# Mutating a two-helix minibinder against an Hpt domain

The target, an Hpt domain protein from Micrococcaceae: MRATTAPLHTLVSTCPGGNSPSTGAHGSSSRPLLDPAVLDKLRADLDDYEEVWRVFVRNFIAALPLKTDRLRLAMTTGDLTGAIDALLSIKTASQQVGAERLAALAGDLELAVREATRDRDPSGVLPWLAAEHLPRILQRAGQTCYILESHLKKTP

The starting minibinder: MKKKELIKKIFKVIKIFRKRIMEIYDKNAEEDDGSEEERERYYRAALDLLRDFNKEAVKVIRKQ

The site was mostly helical, with greasy target residues (Leu42, Leu46, Val52, Phe56, Leu88) alongside polar ones (Asp85, Lys91, Thr92, Gln95, Gln96). Both binder helices lay against it. All structures and binding effects here came from computer prediction, not from experiment.

## Phe53 to Asn

Changing Phe53 to Asn, in the binder's second helix, made a far better predicted binder. The ring had rested against target Val52 and Phe56. Asn kept the Phe56 contact and hydrogen-bonded to target Gln96, suggesting that a small amide suited this partly polar spot. This mutant became the running best.

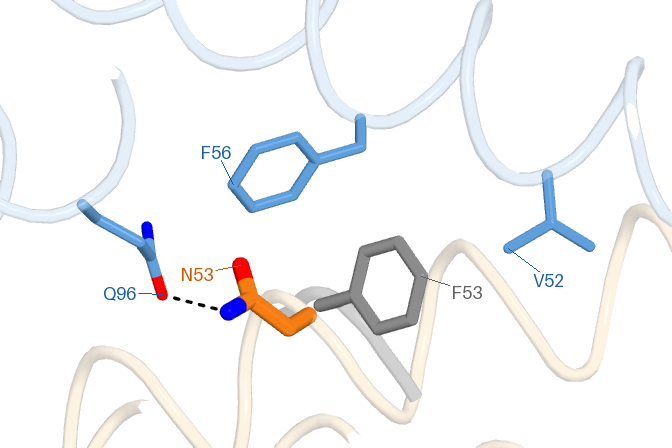
Phe53 to Asn near Val52, Phe56 and Gln96, with the old side chain gray, the new one orange and target residues blue. Each close-up shows one of several predicted models, with close polar atoms joined by dashes; a bond that most other predictions lack is treated as absent in the text.

## Ile24 to Arg and Ala57 to Glu

With Ile24 to Arg and Ala57 to Glu, predicted affinity was far lower. Ile24, in the first helix, had covered target Thr92, Gln95 and Gln96. Arg kept Gln95 and formed a salt bridge with target Glu100, but approached the like-charged target Arg31. Glu57 pressed a charge against greasy target Val52. Either could have hurt.

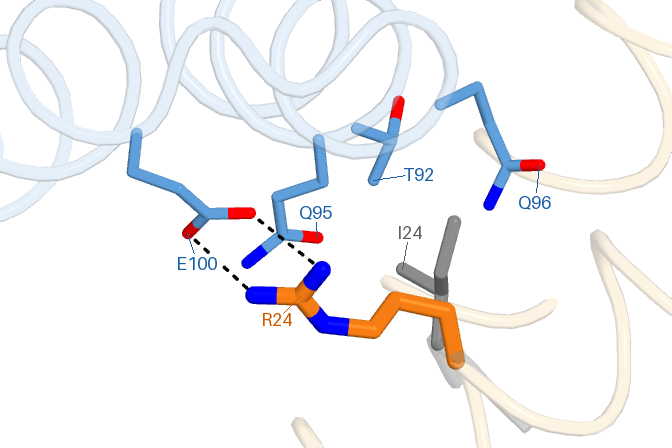
Ile24 to Arg near target Thr92, Gln95, Gln96 and Glu100.

## Leu49 to Phe

Leu49 to Phe was predicted to be harmful. This second-helix side chain gave up target Thr92, kept Ala93 and reached Asn59, Phe60 and Gln96. The ring may have been too bulky to settle where leucine had.

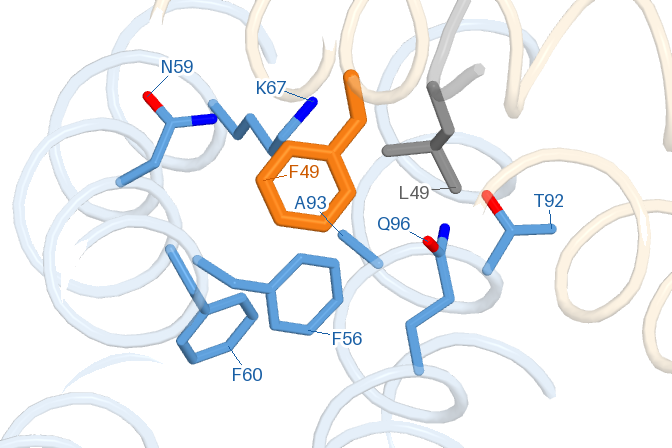
Leu49 to Phe near target Asn59, Phe60, Thr92, Ala93 and Gln96.

## Val13 to Trp and Ile61 to Asp

Together, Val13 to Trp and Ile61 to Asp gave a much poorer predicted binder. In the first helix, Trp kept valine's partners, target Leu46 and Tyr49, and added Val52. Asp61 lost isoleucine's hold on that same Val52. Added bulk or lost hydrophobic contact could have been responsible.

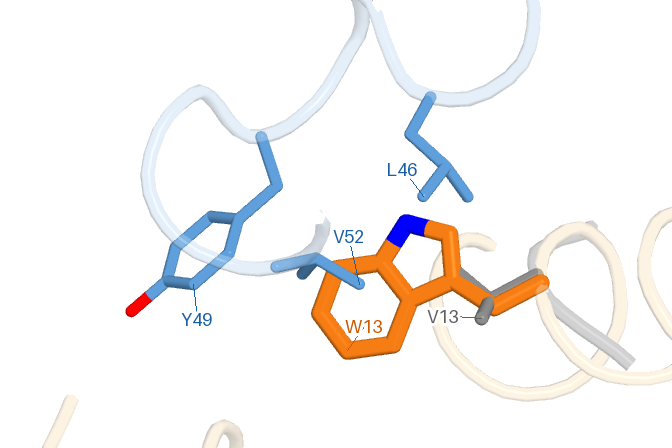
Val13 to Trp near target Leu46, Tyr49 and Val52.

## Val13 to Leu and Ile24 to His

Pairing Val13 to Leu with Ile24 to His sharply lowered predicted affinity. Leu13 traded target Leu46 for Val52 and gained a backbone hydrogen bond with Tyr49, while His24 retained only target Gln95. The bond from binder Asn53 also moved from target Gln96 to Asn59, leaving several possible causes.

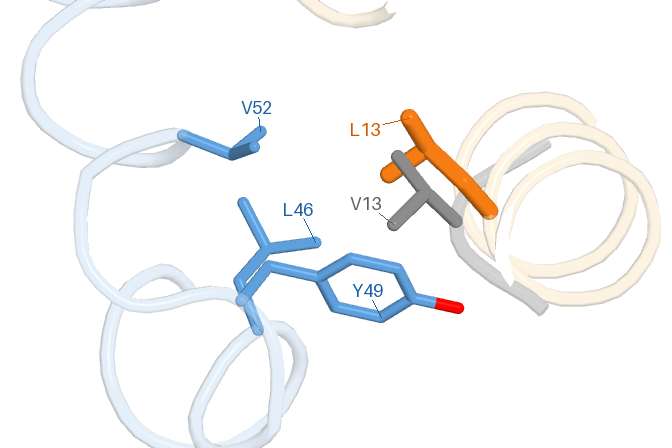
Val13 to Leu near target Leu46, Tyr49 and Val52.

## Val13 to Ala and Asn53 to Glu

Val13 to Ala with Asn53 to Glu was predicted to be very harmful. Ala13 lost target Tyr49 and only grazed Leu46. Glu53 stayed against target Phe56 but dropped the hydrogen bond to Gln96, plausibly because a carboxylate, unlike an amide, cannot donate one.

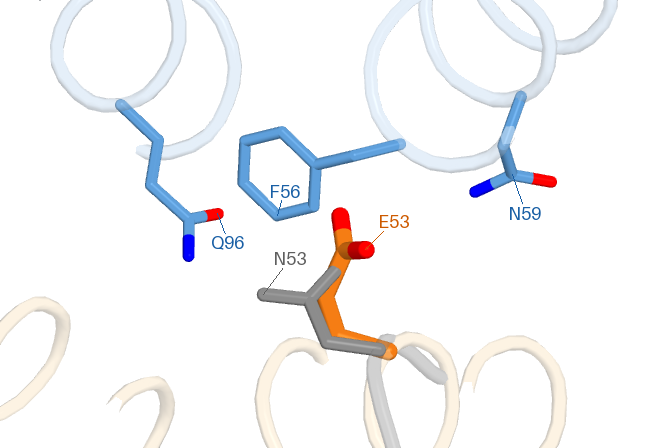
Asn53 to Glu near target Phe56, Asn59 and Gln96.

## Ile16 to Glu and Ala45 to Ser

Predicted affinity was much lower after Ile16 to Glu and Ala45 to Ser. Ile16 had leaned on target Asp45 and Leu46, whereas Glu lost that packing and set one acid beside another. Ser45 turned faint contacts into hydrogen bonds with target Thr92 and the Leu88 backbone. Repulsion was a likely culprit, though it was not tested alone.

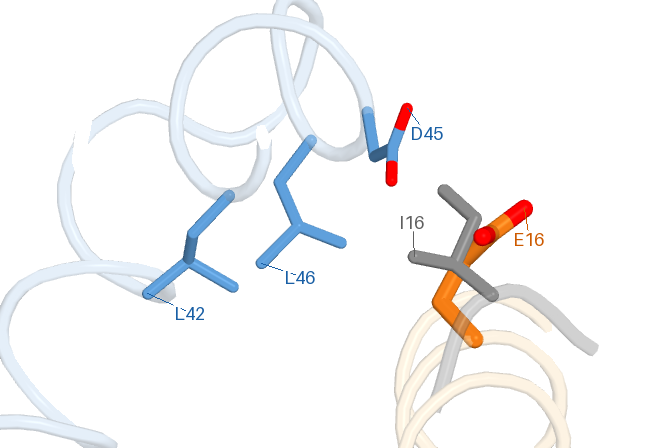
Ile16 to Glu near target Leu42, Asp45 and Leu46.

## Glu31 to Asp

Glu31 to Asp was predicted to be harmless, though no real gain, and was not kept. At the end of the first helix, Glu had only brushed target Lys91, so the shorter Asp probably lost little by falling out of reach.

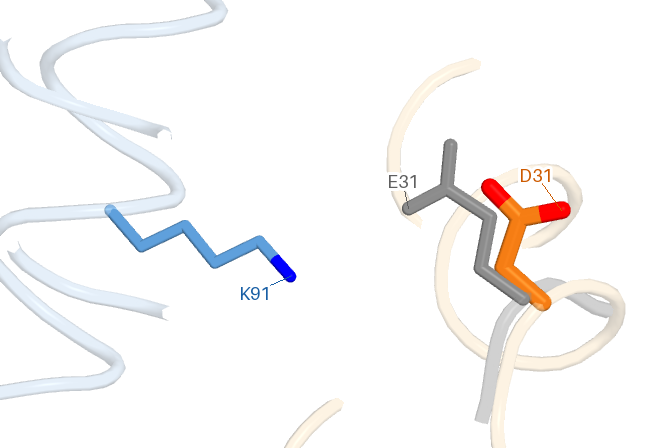
Glu31 to Asp near target Lys91.

## Ala45 to His and Ile61 to Val

Combining Ala45 to His with Ile61 to Val produced a far poorer predicted binder. Where alanine had skimmed target Leu88 and Thr92, His met Asp85, Leu88 and Ser89 and hydrogen-bonded to the Asp85 backbone. The shorter Val61 hardly reached target Val52. Crowding at one position or looser packing at the other may have outweighed the new bond.

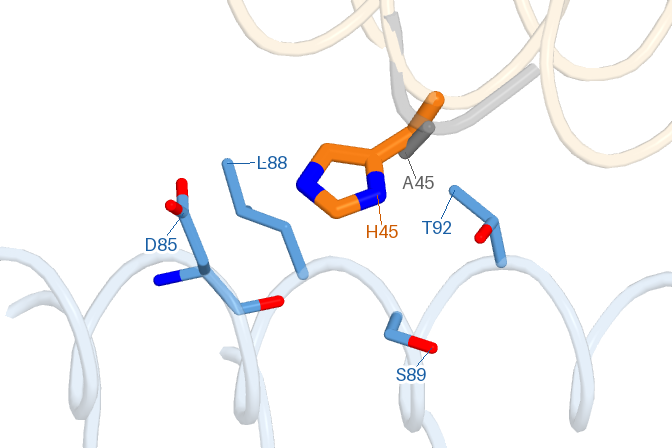
Ala45 to His near target Asp85, Leu88, Ser89 and Thr92.

## Asn28 to His and Arg41 to Leu

Asn28 to His plus Arg41 to Leu was predicted to do considerable harm. His28 gave up a hydrogen bond to target Gln95 for a glancing contact with Lys91. Leu41 kept target Leu88 but lost Ile84 and the salt bridge to Asp85. Removing arginine's charge from beside target Arg114 apparently did not compensate.

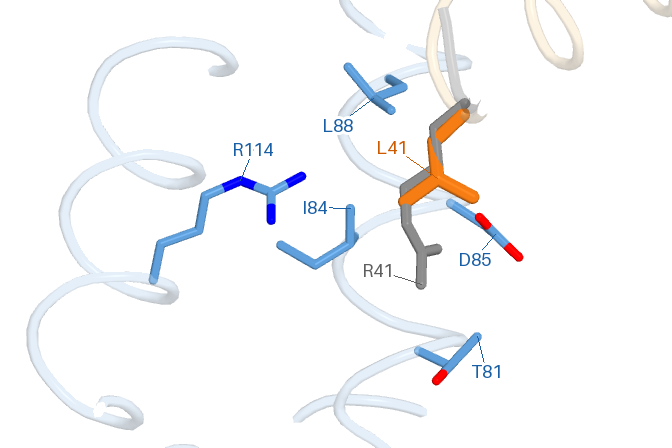
Arg41 to Leu near target Ile84, Asp85, Leu88 and Arg114.

## Ile24 to Phe

On its own, Ile24 to Phe gave far lower predicted affinity. The ring still met target Gln95 and Gln96 but no longer Thr92. Being hydrophobic seemed insufficient here, perhaps because shape mattered too.

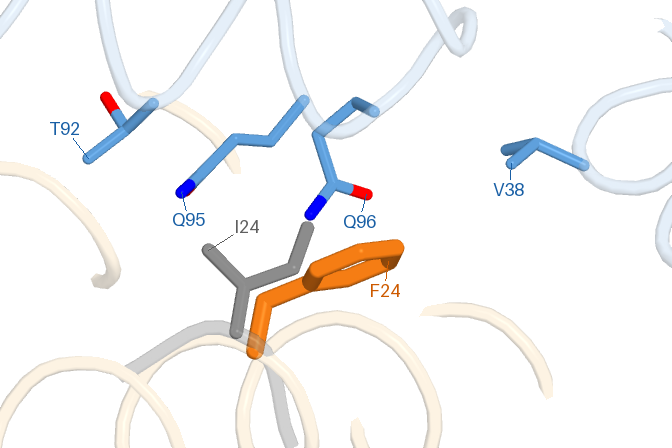
Ile24 to Phe near target Thr92, Gln95 and Gln96.

## Arg20 to Ala and Ile21 to Tyr

The mutant carrying Arg20 to Ala and Ile21 to Tyr was a much poorer predicted binder. Arg20 had lain against target Leu42 and hydrogen-bonded to the Gln96 backbone, and Ala did neither. Tyr21 also loosened isoleucine's contact with Gln96, so both first-helix mutations probably weakened the grip on this residue.

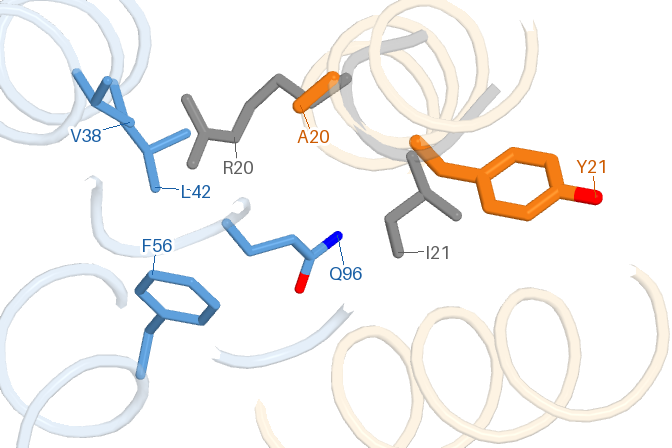
Arg20 to Ala and Ile21 to Tyr near target Val38, Leu42, Phe56 and Gln96.

## Ile24 to Leu

Even the conservative Ile24 to Leu was predicted to be harmful, though less so than Phe. Leu likewise kept target Gln95 and Gln96 and lost Thr92. Since Leu and Ile are isomers, the position of the branch probably mattered.

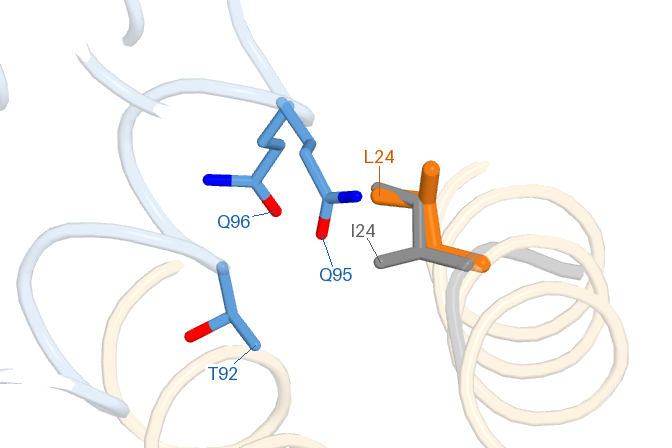
Ile24 to Leu near target Thr92, Gln95 and Gln96.

## Ile24 to Glu

Ile24 to Glu left predicted affinity far lower. Glu replaced isoleucine's packing with a salt bridge to target Lys91, and the whole binder shifted, pulling binder Val13 off target Tyr49 and binder Ile16 off target Leu46. The charge pair seemed a poor exchange for the original fit.

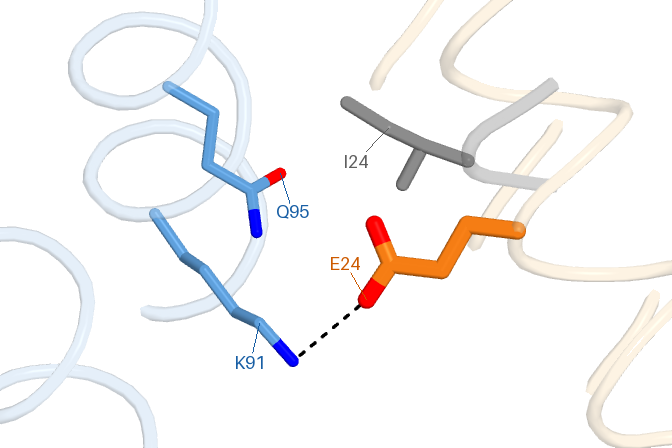
Ile24 to Glu near target Lys91 and Gln95, with the old binder overlaid on the new pose.

## Val13 to Ile and Ala45 to Phe

Val13 to Ile alongside Ala45 to Phe was predicted to be strongly harmful. Ile13 kept target Leu46 and Tyr49 and added Val52, which binder Ile61 lost. Phe45 spread across target Asp85, Leu88 and Ser89. The contacts alone did not explain the drop, although crowding was possible.

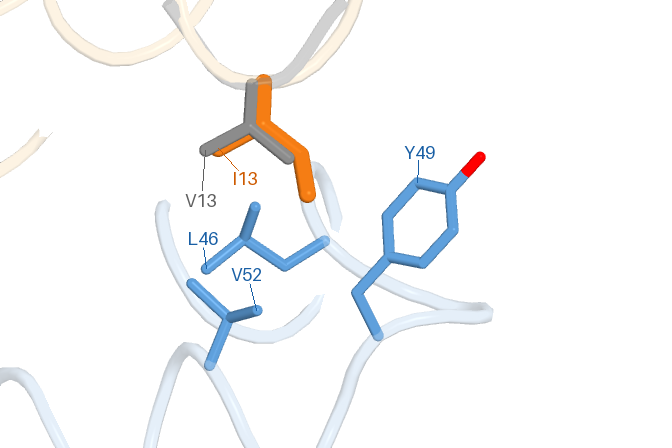
Val13 to Ile near target Leu46, Tyr49 and Val52.

## Arg20 to Gln and Leu49 to Ile

Arg20 to Gln with Leu49 to Ile was predicted to be helpful. Gln20 left target Leu42 but kept the Gln96 backbone bond, and also packed against and hydrogen-bonded to that side chain. Ile49 retained target Thr92 and Ala93 and added Ser89. Either could have driven the gain, and both entered the running best. Binder Ile24 lost target Thr92 here too, so that contact was apparently not essential.

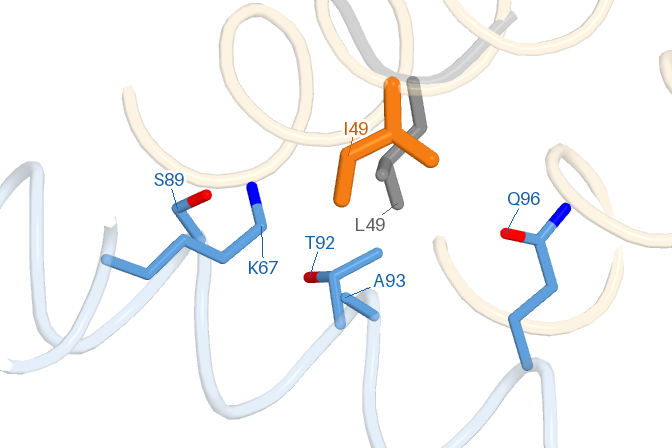
Leu49 to Ile near target Ser89, Thr92, Ala93 and Gln96.

## The final design

The best design carried Phe53 to Asn, Arg20 to Gln and Leu49 to Ile. It was a far better predicted binder than the start, with a confidently modelled interface.

Its sequence: MKKKELIKKIFKVIKIFRKQIMEIYDKNAEEDDGSEEERERYYRAALDILRDNNKEAVKVIRKQ

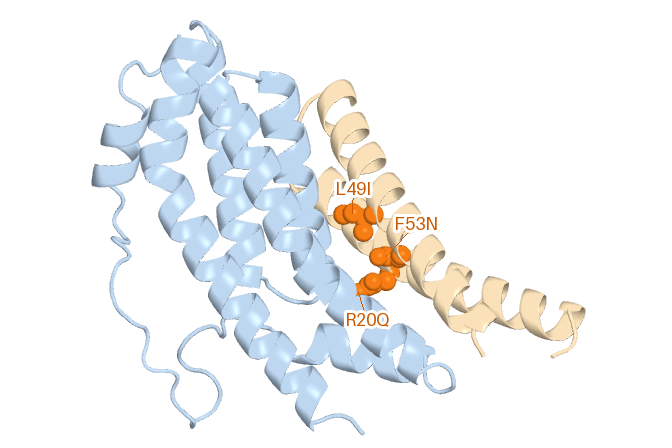
The final complex, with the target pale blue, the binder pale orange and the mutated side chains as orange spheres.

## What this target wants

The predictions favored neutral amides around target Gln96, with Asn at binder position 53 the best supported and Gln at 20 tested only alongside Ile49. Position 24 wanted Ile against target Gln95 and Gln96, and position 49 suited an aliphatic side chain over target Thr92 and Ala93 better than a ring.

The favored design covered target Leu42, Leu46, Tyr49, Val52 and Phe56 with binder Val13, Ile16, Phe17, Val60 and Ile61, and kept Ala45 small beside target Leu88. Binder Asn28 and Tyr42 added hydrogen bonds, while Asp32, Glu38 and Arg44 supplied salt bridges.

The predictions argued against replacing Ile24 or putting Phe at 49 and, less firmly because the mutations came in pairs, against enlarging Ala45, changing Val13, or placing acids beside target Asp45 and Val52.